Designing a minibinder for the nucleoid-associated protein A2Z20_12205

A surface rich in methionine poses a problem of fit. Its flexible, oily side chains can settle around many shapes, but the polar and charged groups among them need suitable partners if they are to give up water. Such was the site on A2Z20_12205, a nucleoid-associated protein from Bdellovibrionales, whose sequence here may represent a single domain.

Target sequence: MKNFGGGGLHKLMQQANQMQNKMKKVKEELNEKEFEAGAGGDAVKVRINGAMKILSVTIKPDVMTAGDIEMLQDLVLTATNEAIKIARETTEGEMSKITGGMNMPGLY

Starting binder: SEEEKKAAKYRMLMKTLNGWKNLLKDVEDELKDAQENGGPGKRIAMLKRAASIFKELIAFIEEEIAYLLAQ

In silico complex, binder last:
Amino acid sequence: MKNFGGGGLHKLMQQANQMQNKMKKVKEELNEKEFEAGAGGDAVKVRINGAMKILSVTIKPDVMTAGDIEMLQDLVLTATNEAIKIARETTEGEMSKITGGMNMPGLY
Amino acid sequence: SEEEKKAAKYRMLMKTLNGWKNLLKDVEDELKDAQENGGPGKRIAMLKRAASIFKELIAFIEEEIAYLLAQ
């Protein structure tokens, strides 16, 4: 497939560069976005960002008073996995919108 | 259905990927010719930049396909 006039290649580079810049900008914005999930009626809450960094774990005093360490471990595991799922699904969903909006460059 | 939506998205991503891969191949072929035949430095620089941009976009699309197939 060969139709590279200088103007044609420049337009394709511009299109690809614009899409790359949009993807980079959206990814940076998503990296800062925060997500939260809880377990046991918010007995444990986990906050995470789009870069998959856990920002906080919050445990209600009632959980500590019960003294059931196995229950606490399960609640932390559950809340953490759910927070990761929410962050991952949201970030991939937004990045997928960029890909779905790409026009086909195979037209030469 | 969800399976039909997944299949349609896969076809769209593959069409997009193949389009950009074909363009990358053409750019790389032209770059090789310009380098071998002493083409203008400005032209060679533009072709290198185009190849770099297209490769990064292709990689992004390939990651989206991998994520879709892992669902």

The 71-residue binder began with two helices against the target. The first covered the target's loop residues F4, M102, M104 and P105, while the second lay along its helices, from L9 to M23 and from R88 to T99. Each mutant was compared with the working design, the best one up to that point. All structures and effects came from computation, and none was measured by experiment.

1. With A50R and Y67F, the modelled interaction got much weaker. Binder A50 had rested on target M13, and Y67 on target R88 and E92, but the mutant could not be placed reliably. A long, charged arginine may have fitted poorly beside methionine, although the lost tyrosine hydroxyl could also have mattered.

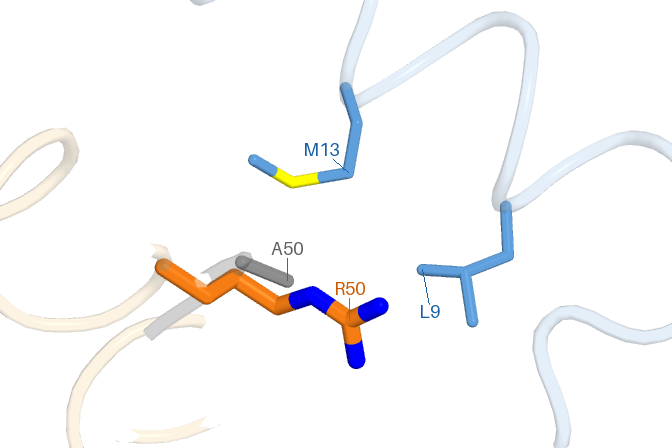
A50R near target L9 and M13, with the old side chain gray, the new one orange and target residues blue, as in all the close-ups. Only one of the repeated predictions is pictured each time, with dashes for its possible hydrogen bonds; the discussion ignores those that don't recur across predictions.

2. The L57I and I61Y mutant was predicted to bind more tightly and became the working design. As the pose shifted, both positions left target M102. Binder I57 lay against target M19, M23 and T99, while Y61 hydrogen-bonded to target T99 and the G100 backbone. Tyrosine offered a polar group that isoleucine lacked, but neither swap was tested alone.

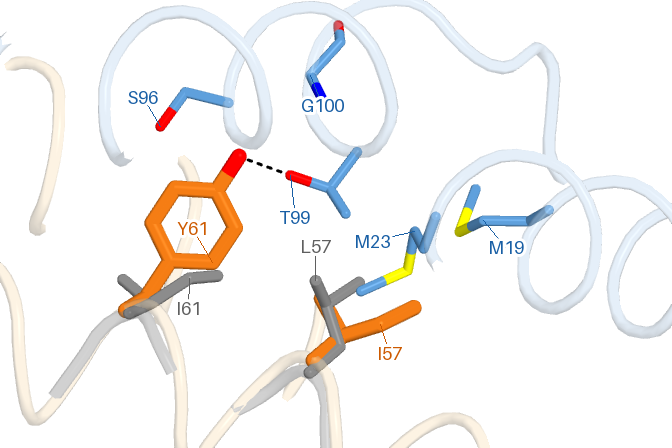
L57I and I61Y with target M19, M23, T99 and G100, the old binder overlaid on the new pose.

3. R49D with E64N left the prediction about level, so neither was kept. Binder N64 removed a negative charge near target E92 and made hydrogen bonds to target S96 and T99. D49, however, gave up the arginine's bonds to target N17 and Q20. Gain and loss may have cancelled.

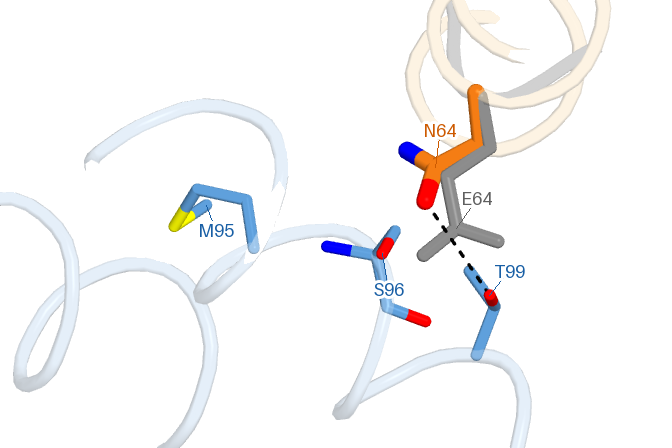
E64N with target M95, S96 and T99, the old binder overlaid on the new pose.

4. The mutant carrying R43I and L47N came out behind in the prediction. Binder R43 had hydrogen-bonded to the backbone of target F4, and both original residues had covered target L9. Their replacements only grazed the target. Isoleucine cannot supply that bond, and asparagine is a poor partner for leucine, so either swap could have contributed.

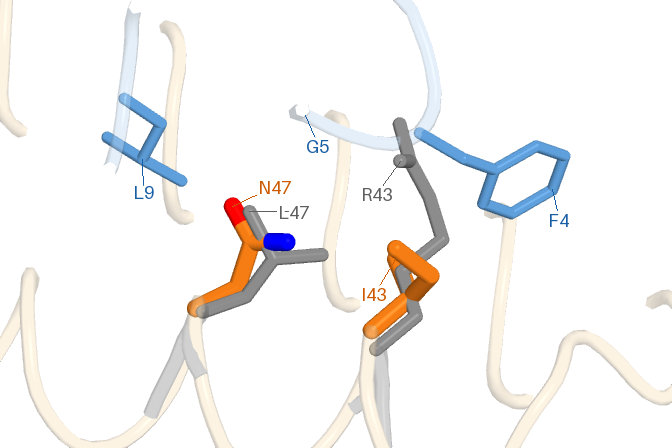
R43I and L47N with target F4, G5 and L9, the old binder overlaid on the new pose.

5. I53T alone made little difference to predicted binding and was set aside. Despite a shift in pose, threonine met target A16 and Q20 as isoleucine had. This partly polar patch apparently accepted either branched side chain.

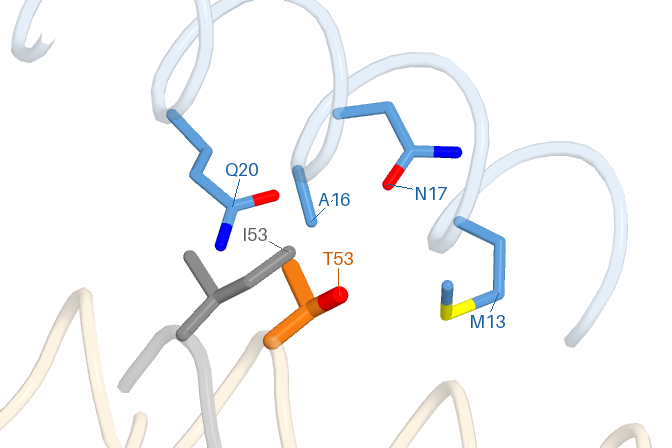
I53T with target M13, A16, N17 and Q20.

6. E56D made the binder more likely to bind, by the model, and was adopted. The shorter acid retained the hydrogen bond to target Q20, lay against that residue and added a salt bridge to target K24. Removing one methylene group probably placed the charge better, though the pose also moved.

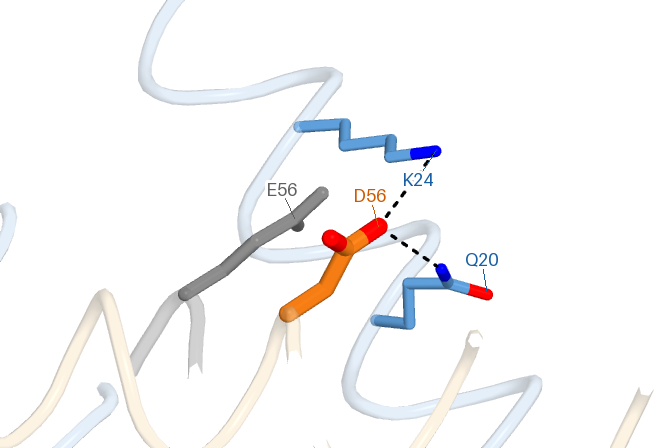
E56D with target Q20 and K24.

7. Combining L23M and D56N gave what was expected to be a far weaker binder. The neutral amide at binder position 56 lost both the Q20 hydrogen bond and the K24 salt bridge to the target. Binder M23 kept target L12 but exchanged F4 for M104 and L107. The missing charge was a plausible cause, though not an isolated one.

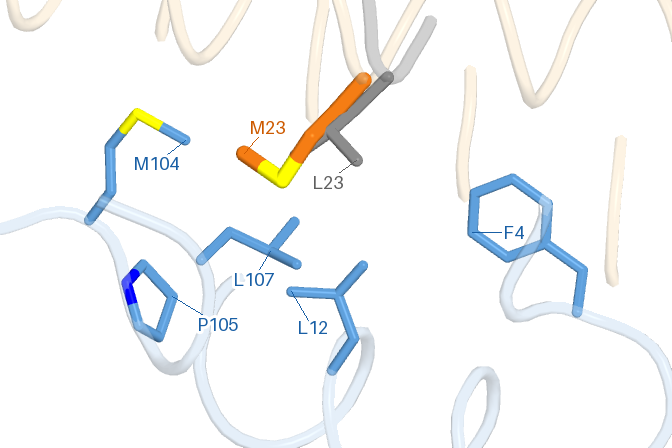
L23M with target F4, L12, M104, P105 and L107.

8. The K9L and F60I mutant was predicted to bind more weakly. Binder L9 could not make the lysine's hydrogen bond to target S96. The F60 ring had spanned target M23, K24 and M95, whereas the smaller isoleucine held only M23.

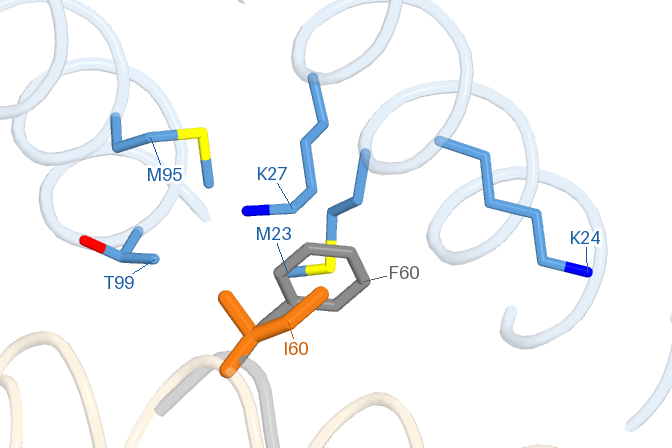
F60I with target M23, K24, K27, M95 and T99.

9. D26S together with D56R fell far behind in the prediction. No dependable pose emerged, so the new contacts were unknown. Binder D26 had rested against target F4, and D56 had paired with target K24. An arginine facing that lysine would be expected to repel it, consistent with a preference for an acid here.

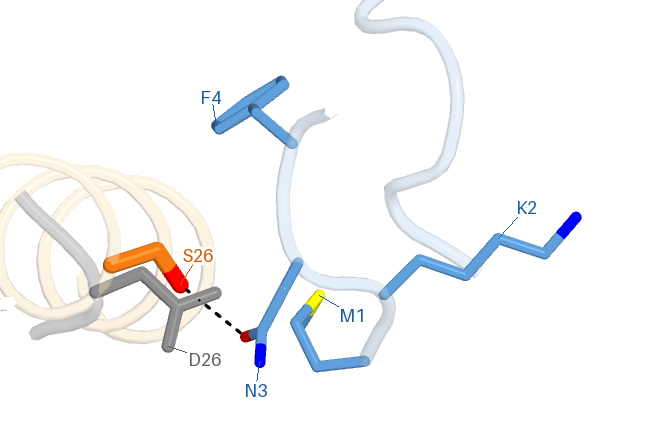
D26S with target M1, K2, N3 and F4.

10. With G19A, E30D and I53T, the modelled interaction got stronger, and all three entered the working design. Binder E30 had only brushed target F4, but D30 lay against target K2 and N3 and hydrogen-bonded to the N3 side chain and the N3 and F4 backbone. Binder D26 also engaged target N3. A19 made no lasting contact and I53T had earlier been neutral, so securing this loop was the likeliest explanation.

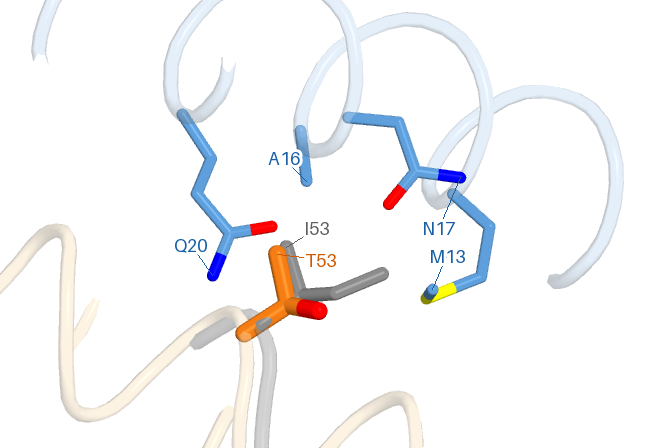
I53T with target M13, A16, N17 and Q20.

11. L23A and D30F made binding less likely, by the model. Binder A23 hardly reached target L12, which leucine had covered. F30 met target F4, but its ring could not reproduce the aspartate's hydrogen bonds, and binder D26 also let go of target N3. An aromatic contact apparently did not repay these combined losses.

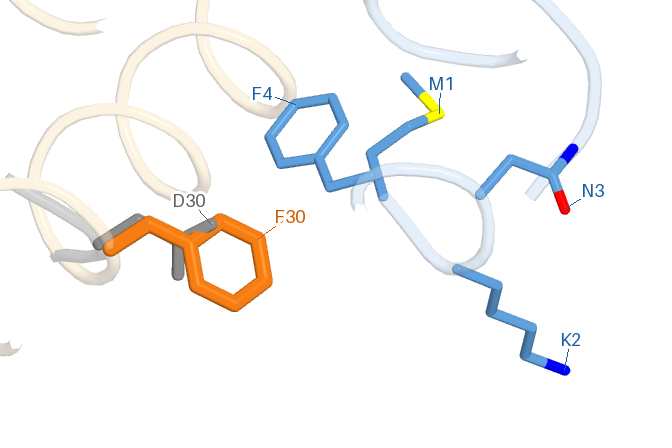
D30F with target M1, K2, N3 and F4.

12. The triple mutant L13Q, D26H and F60I was expected to be a weaker binder. Binder Q13 gained a hydrogen bond to target T99, and I60 still touched target M23 and M95. However, H26 lost target N3, and binder D30 lost its contact with target K2 and its bond to the N3 backbone. The loosened loop may have outweighed the new bond.

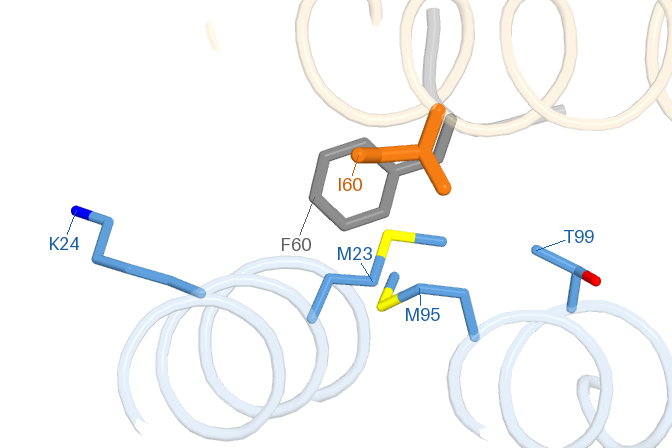
F60I with target M23, K24, M95 and T99.

13. Predicted binding hardly moved with V27Y and D33R, and both were dropped. Binder Y27 left target F4 and only skimmed L9, while R33 found no stable partner. Binder D26 lost the target loop as T53 gained a hydrogen bond to target Q20. The contacts did not clearly explain why these losses cost so little.

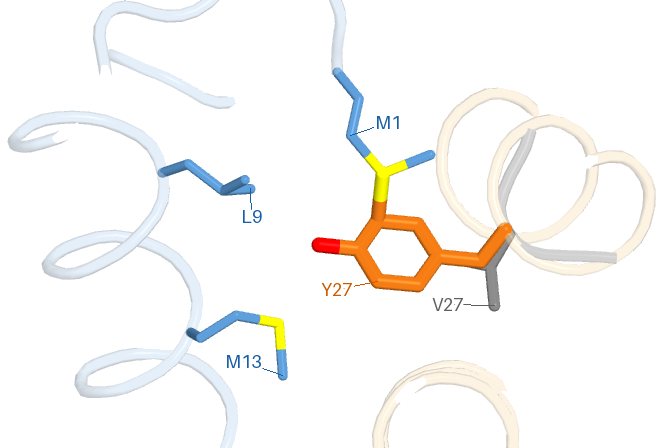
V27Y with target M1, L9 and M13, the old binder overlaid on the new pose.

14. D33E and F60I came out about even in the prediction, leaving the working design unchanged. Binder position 33 stayed at the fringe, near target M1, and I60 preserved the ring's contacts with target M23 and M95. Isoleucine thus seemed tolerable here, suggesting that the accompanying swaps had mattered in mutant 12.

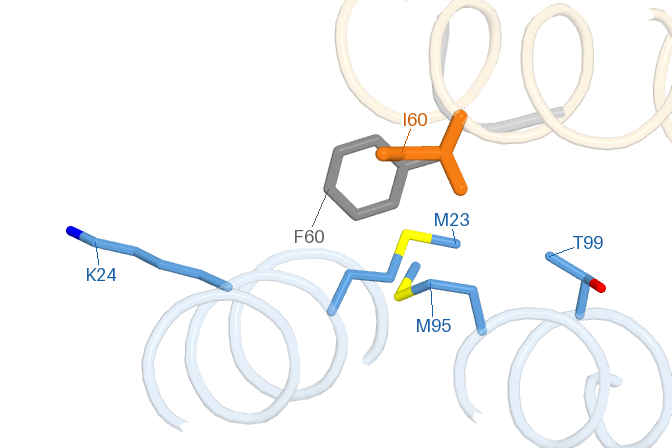
F60I with target M23, K24, M95 and T99.

15. The single swap T16H was predicted to tighten binding and was retained. In the working design, binder T16 no longer had a steady partner, whereas histidine reached target N103 and M104. Its larger, polar ring probably suited a loop presenting an amide beside a methionine.

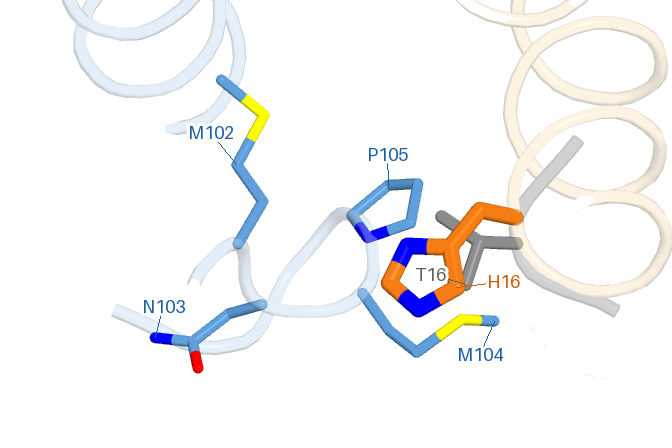
T16H with target M102, N103, M104 and P105.

16. M46T with E64H came out ahead in the prediction, and both were kept. Binder T46 largely withdrew from target L9. H64 replaced an acid close to target E92 with a ring that hydrogen-bonded to E92, S96 and T99 and lay against M95. Binder K9 gained a salt bridge to target E92, and F60 reached target V26 and K27. Turning repulsion into bonding probably helped, although the swaps were not separated.

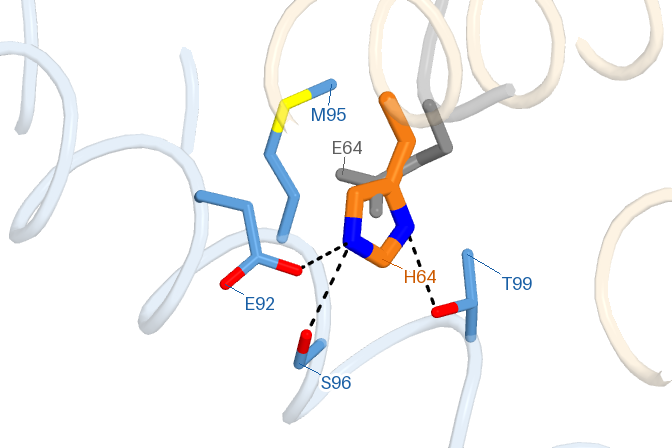
E64H with target E92, M95, S96 and T99.

17. F60M weakened the modelled interaction. By now binder F60 bridged two target helices, touching M23, V26 and K27 on one and M95, I98 and T99 on the other. Methionine met only target Q20 and M23. It seemed unable to span the gap, which isoleucine had done in mutant 14.

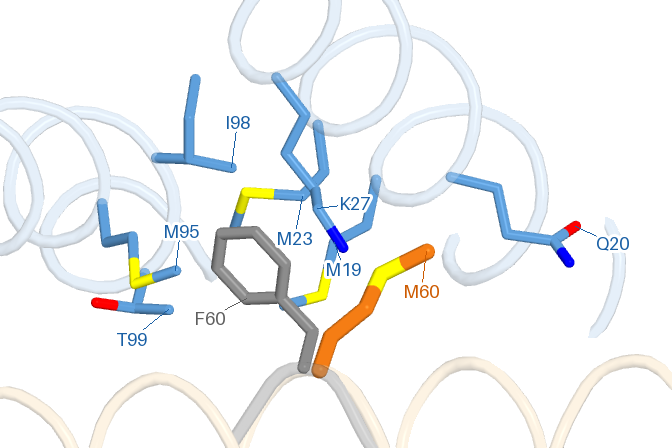
F60M with target Q20, M23, K27, M95, I98 and T99.

Mutant 16 was the best design overall, with a confidently modelled interface and far stronger predicted binding than the start. It carried T16H, G19A, E30D, M46T, I53T, E56D, L57I, I61Y and E64H.

Final binder: SEEEKKAAKYRMLMKHLNAWKNLLKDVEDDLKDAQENGGPGKRIATLKRAASTFKDIIAFYEEHIAYLLAQ

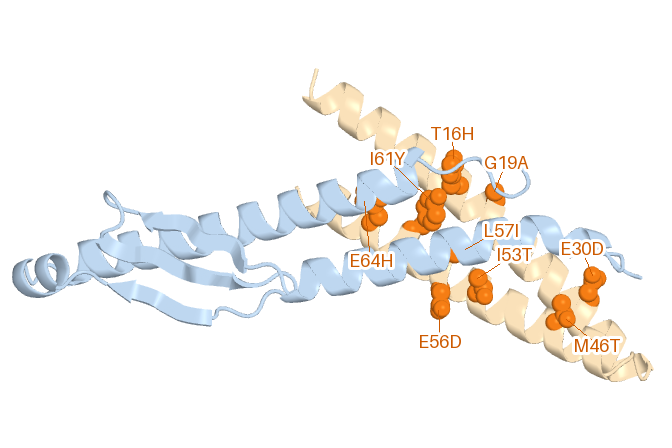
The whole final complex, with the target pale blue, the binder pale orange and side chains that differ from the start as orange spheres.

The predictions favored a hydrophobic center with carefully placed polar groups around it. Binder W20, L23, F54 and I57 covered target L12, A16, M19 and neighboring residues, Y61 lay on target M23 and T99, and F60 joined the target's M23 and M95 helices. At the edges, the model preferred short acids at binder positions 30 and 56, facing the target's N3 loop and Q20, although the K24 salt bridge was absent from the final structure. It also favored histidine at binder position 16 beside target M104, and at 64 beside target E92, S96 and T99. Binder positions 33 and 53 appeared more forgiving.

The clearest single swap to avoid was F60M. Evidence from combined swaps also argued against removing the acid at binder position 56, disturbing D26 and D30, replacing L23, giving up the hydrogen bonds of K9 or R43, and placing arginine at position 50.